User: The target is the copper chaperone PCu(A)C from Thalassotalea euphylliae.

Target sequence: MKLFVQLITAVTLFTASFHSVAKSAEIVVEDAYVREVIPGNSVTSAYMTITNQGGQAIKLVAAKSDDIPLIEIHEHTMHDGMMKMGQVAFVEIDANAQVKLQPMGLHLMMFDLEQPLAAGQQIAVTLVFDNNTSLDVNLPVRSIKTMKKQAKHHHH

Starting minibinder: SDDYPKLPEKIIKKMLKNLKKMIKKLKKLIKKYKNGENVTLKQVRRQSNNTQGVAFFLTYQTDSEEFKKFKKEIKKLYKEVKKLK

Here is the predicted structure of the unmutated complex.
């Protein structure tokens, strides 16, 4: 009787150990936010840091939201003293690397907004990757930290 | 680092000139599409979105009267593009 119980317990412990190892590609999003949208405006942008903890390069290929009709991946680049702006098909994130979506670089553009977005709201966005994964991210709406009006006023 | 850095005025002026060209191109594409010329709705919407994106960025760089006029025109053209089928 006692030997039978010990064998069952040992087998159970071995099977539990094998279930803890399935982690091959992991995507972490940090510092995510959407810029505030005042009434009358239908466009904004979102920013975040995306870390690929997996062993294979991945591509962010799309973003979607029930709250935002159209989201595109865009890039601002400086080329020969000119700011270039436009949509890109994807963002490549190398294995064990990170990419920042930031105001003067890669970012999400959000179009066709029918409602204002007030600071303090949360916007749910689904990031879609080329490896058949998606990731849901909640983005706080942040107030516009604009110094353009002050800078224009003071430096002209 | 969350704020848009202020660009030199020379660069802002070049971007405003480019925005004017983008608006002109958008008007041309809308006209061609409405006339049944070889322009797709996707091409018109692409130009509209690109134009709005540039204007959105410039909102953080300038509030000049020229730019305010461009914003009003882009908003009007956007409403027109939304109605296209």
């Amino acid at each position: 009787m006692k030997l039978f119980v010990q064998l069952i317990t040992a087998v159970t412990l071995f099977t539990a150990s094998f279930h803890s190892v399935a982690k091959s590609a992991e995507i972490v999003v940090e510092d995510a936010y959407v810029r505030e949208v005042i009434p009358g405006n239908s466009v904004t942008s979102a920013y975040m840091t995306i870390t690929n903890q997996g062993g294979q390069a991945i591509k962010l290929v799309a973003a979607k939201s029930d709250d935002i009709p159209l989201i595109e991946i865009h890039e601002h680049t400086m080329h020969d003293g000119m700011m270039k702006m436009g949509q890109v098909a994807f963002v490549e994130i190398d294995a064990n690397a990170q990419v920042k979506l930031q105001p003067m670089g890669l970012h999400l553009m959000m179009f066709d907004l029918e409602q204002p977005l007030a600071a303090g709201q949360q916007i749910a966005v689904t990031l879609v990757f080329d490896n058949n994964t998606s990731l849901d991210v909640n983005l706080p709406v942040r107030s516009i930290k604009t110094m353009k009006k002050q800078a224009k006023h003071h430096h002209h | 680092s969350d704020d848009y850095p202020k660009l030199p005025e020379k660069i802002i002026k070049k971007m405003l000139k480019n925005l004017k060209k983008m608006i002109k191109k958008l008007k041309k594409l809308i006209k061609k599409y409405k006339n049944g010329e070889n322009v797709t709705l996707k091409q018109v919407r692409r130009q509209s979105n690109n134009t709005q994106g540039v204007a959105f960025f410039l909102t953080y760089q300038t509030d000049s009267e020229e730019f305010k006029k461009f914003k009003k025109e882009i908003k009007k053209l956007y409403k027109e593009v939304k109605k296209l089928k």

Advisor: All structures and binding changes discussed here are predicted, not measured.

User: Binder Asn49 hydrogen-bonds to target Glu72 and touches Phe111, while binder Tyr60 rests against target Arg35 and Ile144. Does N49T/Y60W do anything to binding?

Advisor: Not really, it is predicted to be neutral, so the starting design remains the running best. Both new residues keep the old partners, which may explain the small effect.

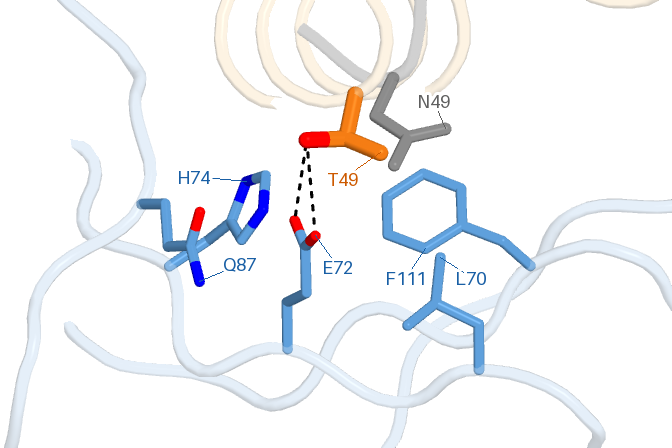
N49T near target Glu72 and Phe111, with the old side chain gray, the new one orange and target residues blue. Dashes in these pictures mark polar contacts in a single prediction; only those that persist from model to model count as bonds in the text.

User: Binder Pro5, in the opening loop, touches target Met104, and Gly53, in helix 2, grazes target Met109 and Phe111. Is P5E/G53A likely to harm binding?

Advisor: No, it is predicted to help, and becomes the running best. Glu5 has no lasting contact, while Ala53 sits against target Phe111. Its methyl group plausibly fills a small hydrophobic gap and steadies the helix, though neither substitution is tested alone.

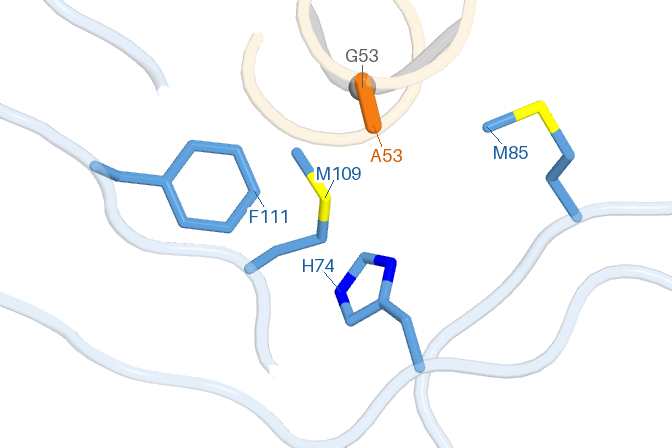
G53A with target His74, Met85, Met109 and Phe111.

User: Binder Lys6 holds no target residue, and Asn49 now touches just target Phe111. Would K6E/N49S count as affinity-maturing?

Advisor: No, predicted affinity erodes, and the mutant is dropped. Glu6 makes no contact either, and Ser49 still meets target Phe111. Serine may cover that ring less well, but the charge reversal could also matter.

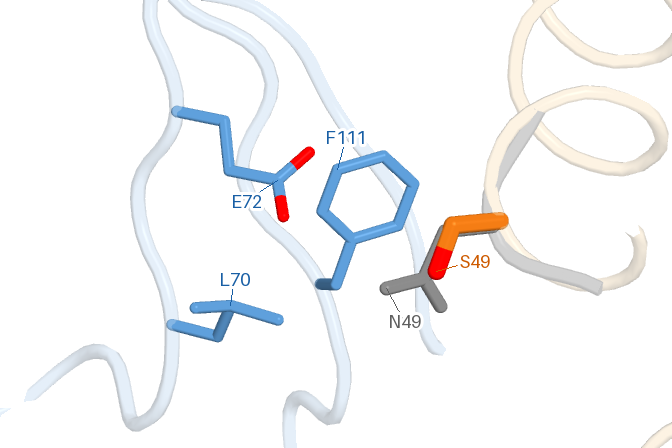
N49S with target Leu70, Glu72 and Phe111.

User: Binder Phe56 lies across target Arg35, Val43, Thr44 and Ser45, while Gln61 has no partner. Does F56E/Q61Y bind more or less avidly than the running best?

Advisor: About equally in the prediction, so it is not kept. Glu56 forms a salt bridge with target Arg35 and a hydrogen bond to Ser45, and Tyr61 brushes target Met104. The polar bonds may offset losing the ring.

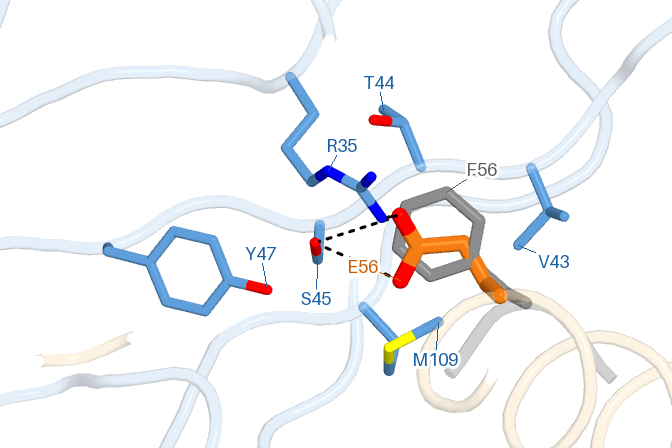
F56E with target Arg35, Val43, Thr44 and Ser45.

User: Binder Tyr4 now has no stable partner, Leu7 touches target Met83, and Arg45 skims target Asp112. Does Y4N/L7K/R45E affect binding?

Advisor: Yes, it weakens predicted binding and is discarded. None of the new residues holds the target, and the binder repositions. Losing leucine's hydrophobic contact with methionine is one plausible cause.

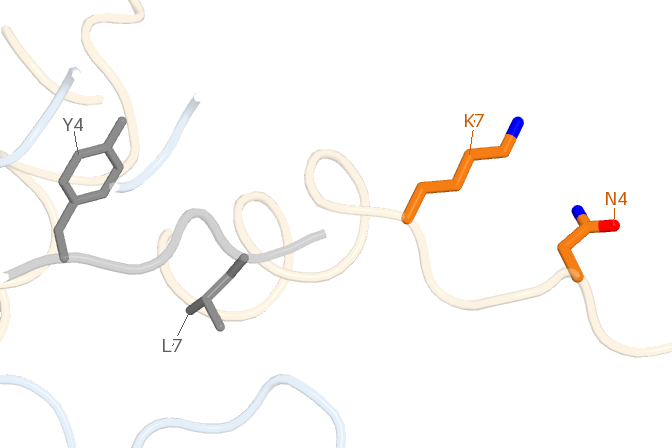
Y4N and L7K, with the old binder overlaid on the new pose and no target residue near enough to draw.

User: Binder Ser1, Tyr4 and Glu9 all lack lasting target contacts. Is S1R/Y4H/E9M likely to be harmful?

Advisor: No, it is expected to be neutral, and the running best stands. His4 hydrogen-bonds to target Arg35 and touches Pro103, while Arg1 and Met9 stay unengaged. The added contacts bring no evident gain.

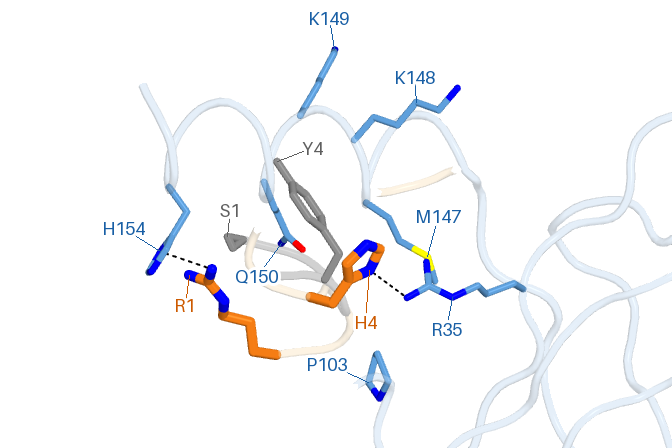
Y4H and S1R with target residues including Arg35 and Pro103.

User: Binder Ala53 contacts target Phe111, and Val54 contacts target Met85. Would A53L/V54I mature affinity?

Advisor: No, predicted affinity falls sharply, and the pair is rejected. Ile54 stays on target Met85, but Leu53 leaves Phe111 for His76, Met85 and Met109. The binder moves, and its Tyr78 loses a hydrogen bond to target Asp112. Leucine may be too bulky here.

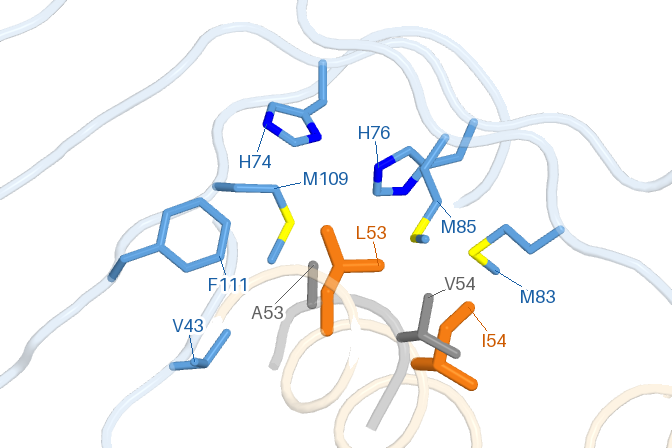
A53L and V54I with target His76, Met85, Met109 and Phe111.

User: Binder Ala53 touches target Phe111, while Tyr78, in helix 3, touches target Ser42 and hydrogen-bonds to Asp112. How avidly does A53F/Y78N bind compared with the running best?

Advisor: Less avidly, by prediction, so it is set aside. Phe53 reaches target His76, Met83, His107 and Met109 as the binder shifts. The shorter Asn78 bonds to target Ser42 and the Gly40 backbone instead of Asp112. Crowding at 53 and the lost bond could both contribute.

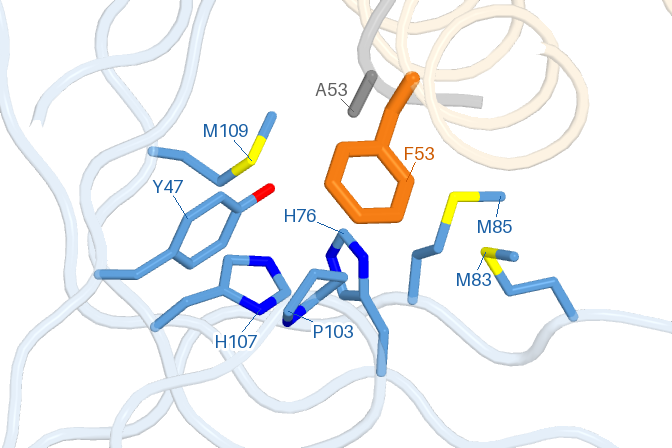
A53F with target His76, Met83, His107 and Met109.

User: Neither Glu9 nor Thr59 of the binder keeps hold of the target. Does E9Q/T59N change binding at all?

Advisor: Not really, the computed effect is neutral, and neither is kept. Gln9 and Asn59 are likewise unengaged, as might be expected of mild polar swaps outside the contact surface.

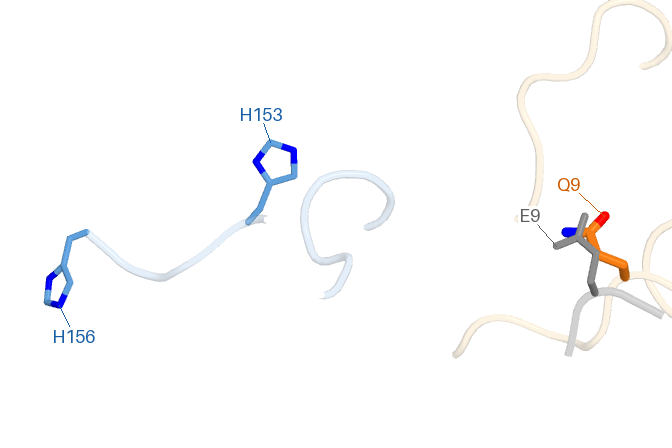
E9Q with target His153 and His156.

User: Binder Ala53 sits by target Phe111, and Phe57 against target His76 and Met104. Is A53P/F57L likely to hurt binding?

Advisor: No, it is predicted to be neutral, leaving the running best unchanged. Although the binder moves, Pro53 touches target Met109 and Phe111, and Leu57 meets His76, Met85 and Met104. Proline can strain a helix, but its compactness may suit this spot, and leucine keeps 57 hydrophobic.

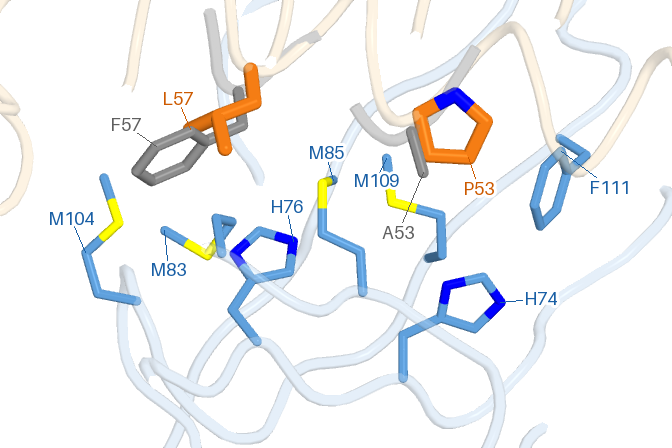
F57L and A53P with target His76, Met85, Met104, Met109 and Phe111.

User: Binder Pro8 has no regular partner, and Tyr60 leans on target Arg35 and Ile144. Is P8Q/Y60F an affinity-maturing change?

Advisor: No, predicted affinity stays flat, so it is not adopted. Gln8 remains free, and Phe60 keeps both partners despite an altered placement. The hydroxyl at 60 seems dispensable.

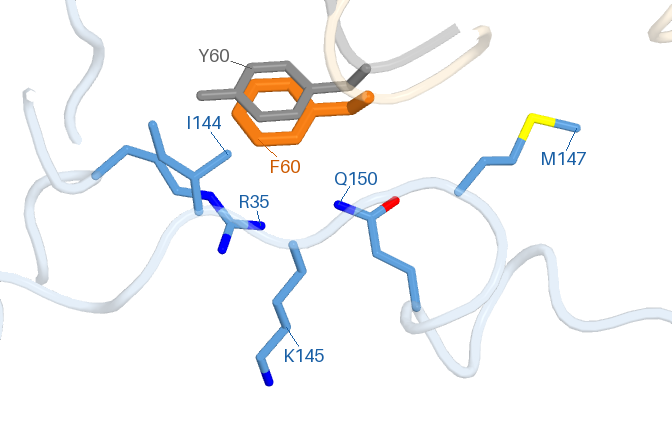
Y60F with target residues including Arg35 and Ile144.

User: Binder Leu7 touches target Met83, and Tyr78 meets target Ser42 and bonds to Asp112. Is L7V/Y78F a more or less avid binder than the running best?

Advisor: It is modelled as less avid and is dropped. Val7 touches target Met104 instead of Met83. Phe78 stays beside target Ser42 and Asp112 but has no hydroxyl to donate a hydrogen bond. Either loss could be responsible.

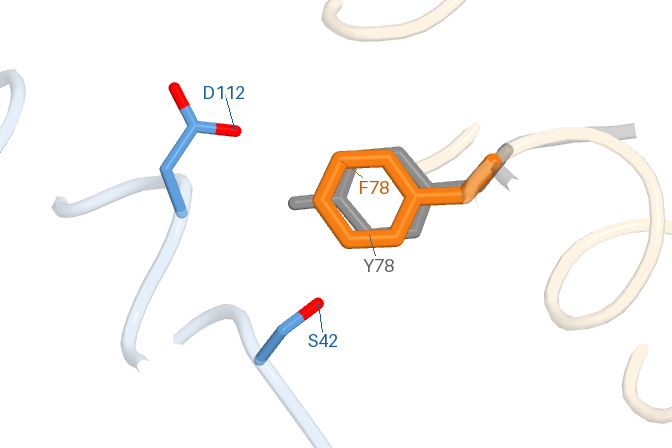
Y78F with target Ser42 and Asp112.

User: Binder Lys6 is unengaged, Tyr60 contacts target Arg35 and Ile144, and Tyr78 contacts target Ser42 and Asp112. Does K6F/Y60Q/Y78K do anything to binding?

Advisor: Yes, computed binding weakens, and the running best holds. With the binder repositioned, Phe6 reaches target Ala151 and Lys152, Gln60 hydrogen-bonds to Arg35, and Lys78 bonds to Ser42. The Asp112 bond is again missing, a suggestive link, though the three effects cannot be separated.

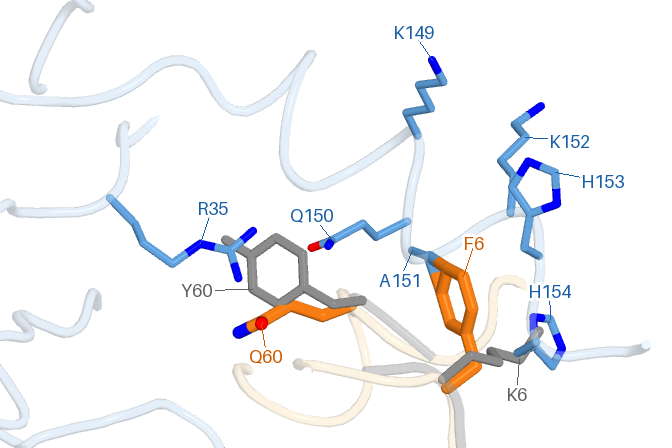
Y60Q and K6F with target Arg35, Ala151 and Lys152.

User: Binder Tyr4 lacks a firm contact, Phe56 covers target Arg35, Val43, Thr44 and Ser45, and Tyr60 touches target Arg35 and Ile144. Is Y4F/F56Y/Y60Q likely to be harmful?

Advisor: No, it is predicted to be beneficial and becomes the running best. Phe4 and Gln60 only brush target Arg35. Tyr56 lies against target Val43, Thr44, Ser45 and Met109, and hydrogen-bonds to Arg35 and to Ser45, including its backbone. Combining a ring with a polar tip probably suits this mixed surface, though the gain belongs to the trio.

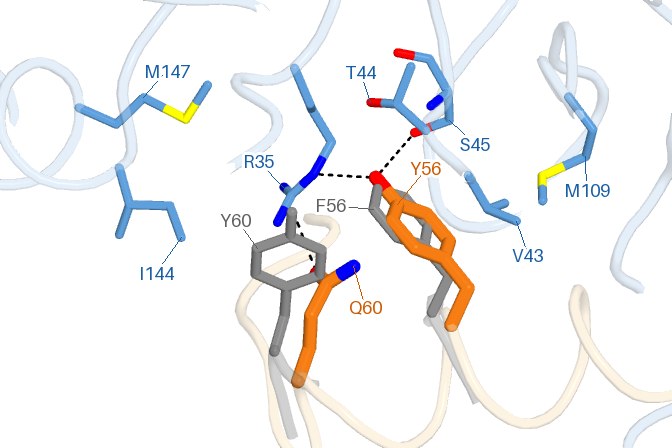
F56Y and Y60Q with target Arg35, Val43, Thr44, Ser45 and Met109.

User: Binder Ser1 now touches target Met104, Val54 touches Met85, and Tyr56 bonds to target Arg35 and Ser45. Would S1L/V54P/Y56V be considered affinity-maturing?

Advisor: No, predicted affinity drops steeply, and the mutant is discarded. Leu1 is unengaged, Pro54 stays by target Met85, and Val56 loses the Ser45 bonds, reaching Arg35 through its backbone. The binder shifts, pulling its Leu7 off target Met83 and its Ala53 off Phe111. Losing tyrosine and straining the helix with proline are both plausible causes.

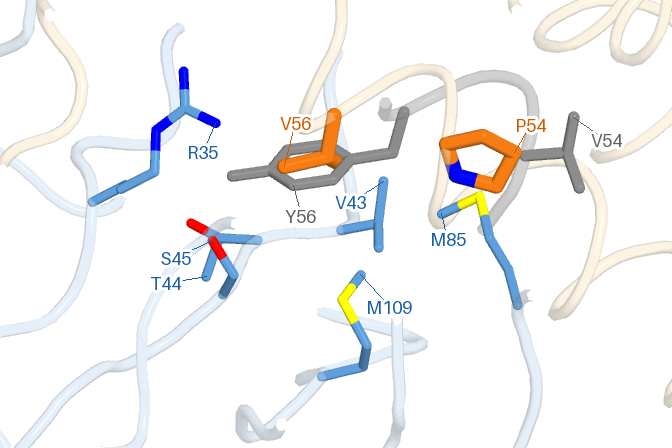
Y56V and V54P with target Arg35, Val43, Ser45 and Met85.

User: Binder Asn49 touches target Phe111, and Val54 touches target Met85. Does N49L/V54W bind less or more avidly than the running best?

Advisor: More avidly in the prediction, making it the new running best. Leu49 contacts target Leu70 as well as Phe111, Trp54 lies against Met85, and binder Leu7 gains target Met104. Better hydrophobic coverage is a likely reason, though either substitution might supply it.

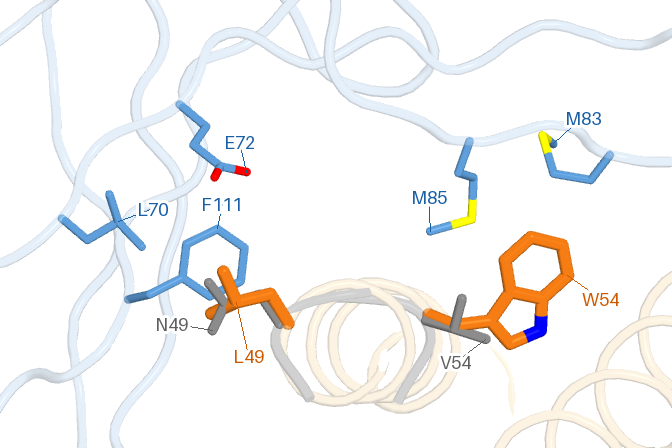
N49L and V54W with target Leu70, Met85 and Phe111.

User: Which design is best overall, and what does this target want from a binder?

Advisor: The best carries Y4F/P5E/N49L/G53A/V54W/F56Y/Y60Q. Its predicted binding is far better than the starting design's, and its interface is modelled with confidence.

Final sequence: SDDFEKLPEKIIKKMLKNLKKMIKKLKKLIKKYKNGENVTLKQVRRQSLNTQAWAYFLTQQTDSEEFKKFKKEIKKLYKEVKKLK

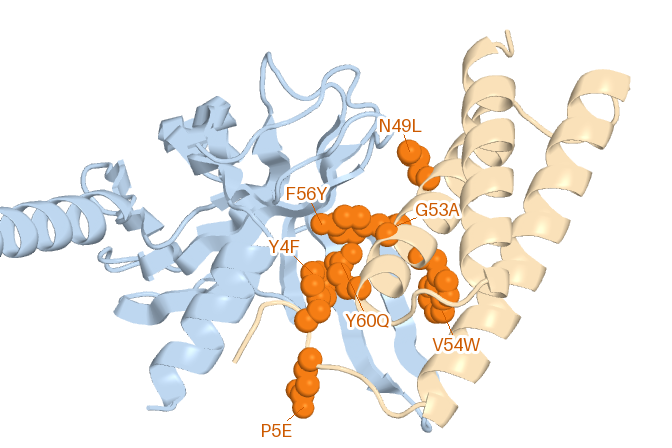
The final complex, with the target pale blue, the binder pale orange and side chains that differ from the start as orange spheres.

Because substitutions come in groups, the preferences at single positions are inferences. The predictions favor a largely hydrophobic face on binder helix 2: leucine at 49 against target Leu70 and Phe111, a compact residue at 53 beside Phe111, tryptophan at 54 on Met85, and phenylalanine, or perhaps leucine, at 57 by His76 and Met104. Binder Leu7 and Met15 extend this face onto target Met83.

They also favor polar anchors: tyrosine at binder 56 for target Arg35 and Ser45, and tyrosine at 78 for Asp112. Binder Arg46, never varied, forms a salt bridge with target Glu72. Position 60 appears tolerant.

The predictions argue against bulk at binder 53 and against replacing Leu7 or Tyr78. Serine at 49, isoleucine or proline at 54 and valine at 56 appear only in mutants predicted to bind less well, so they too are best avoided.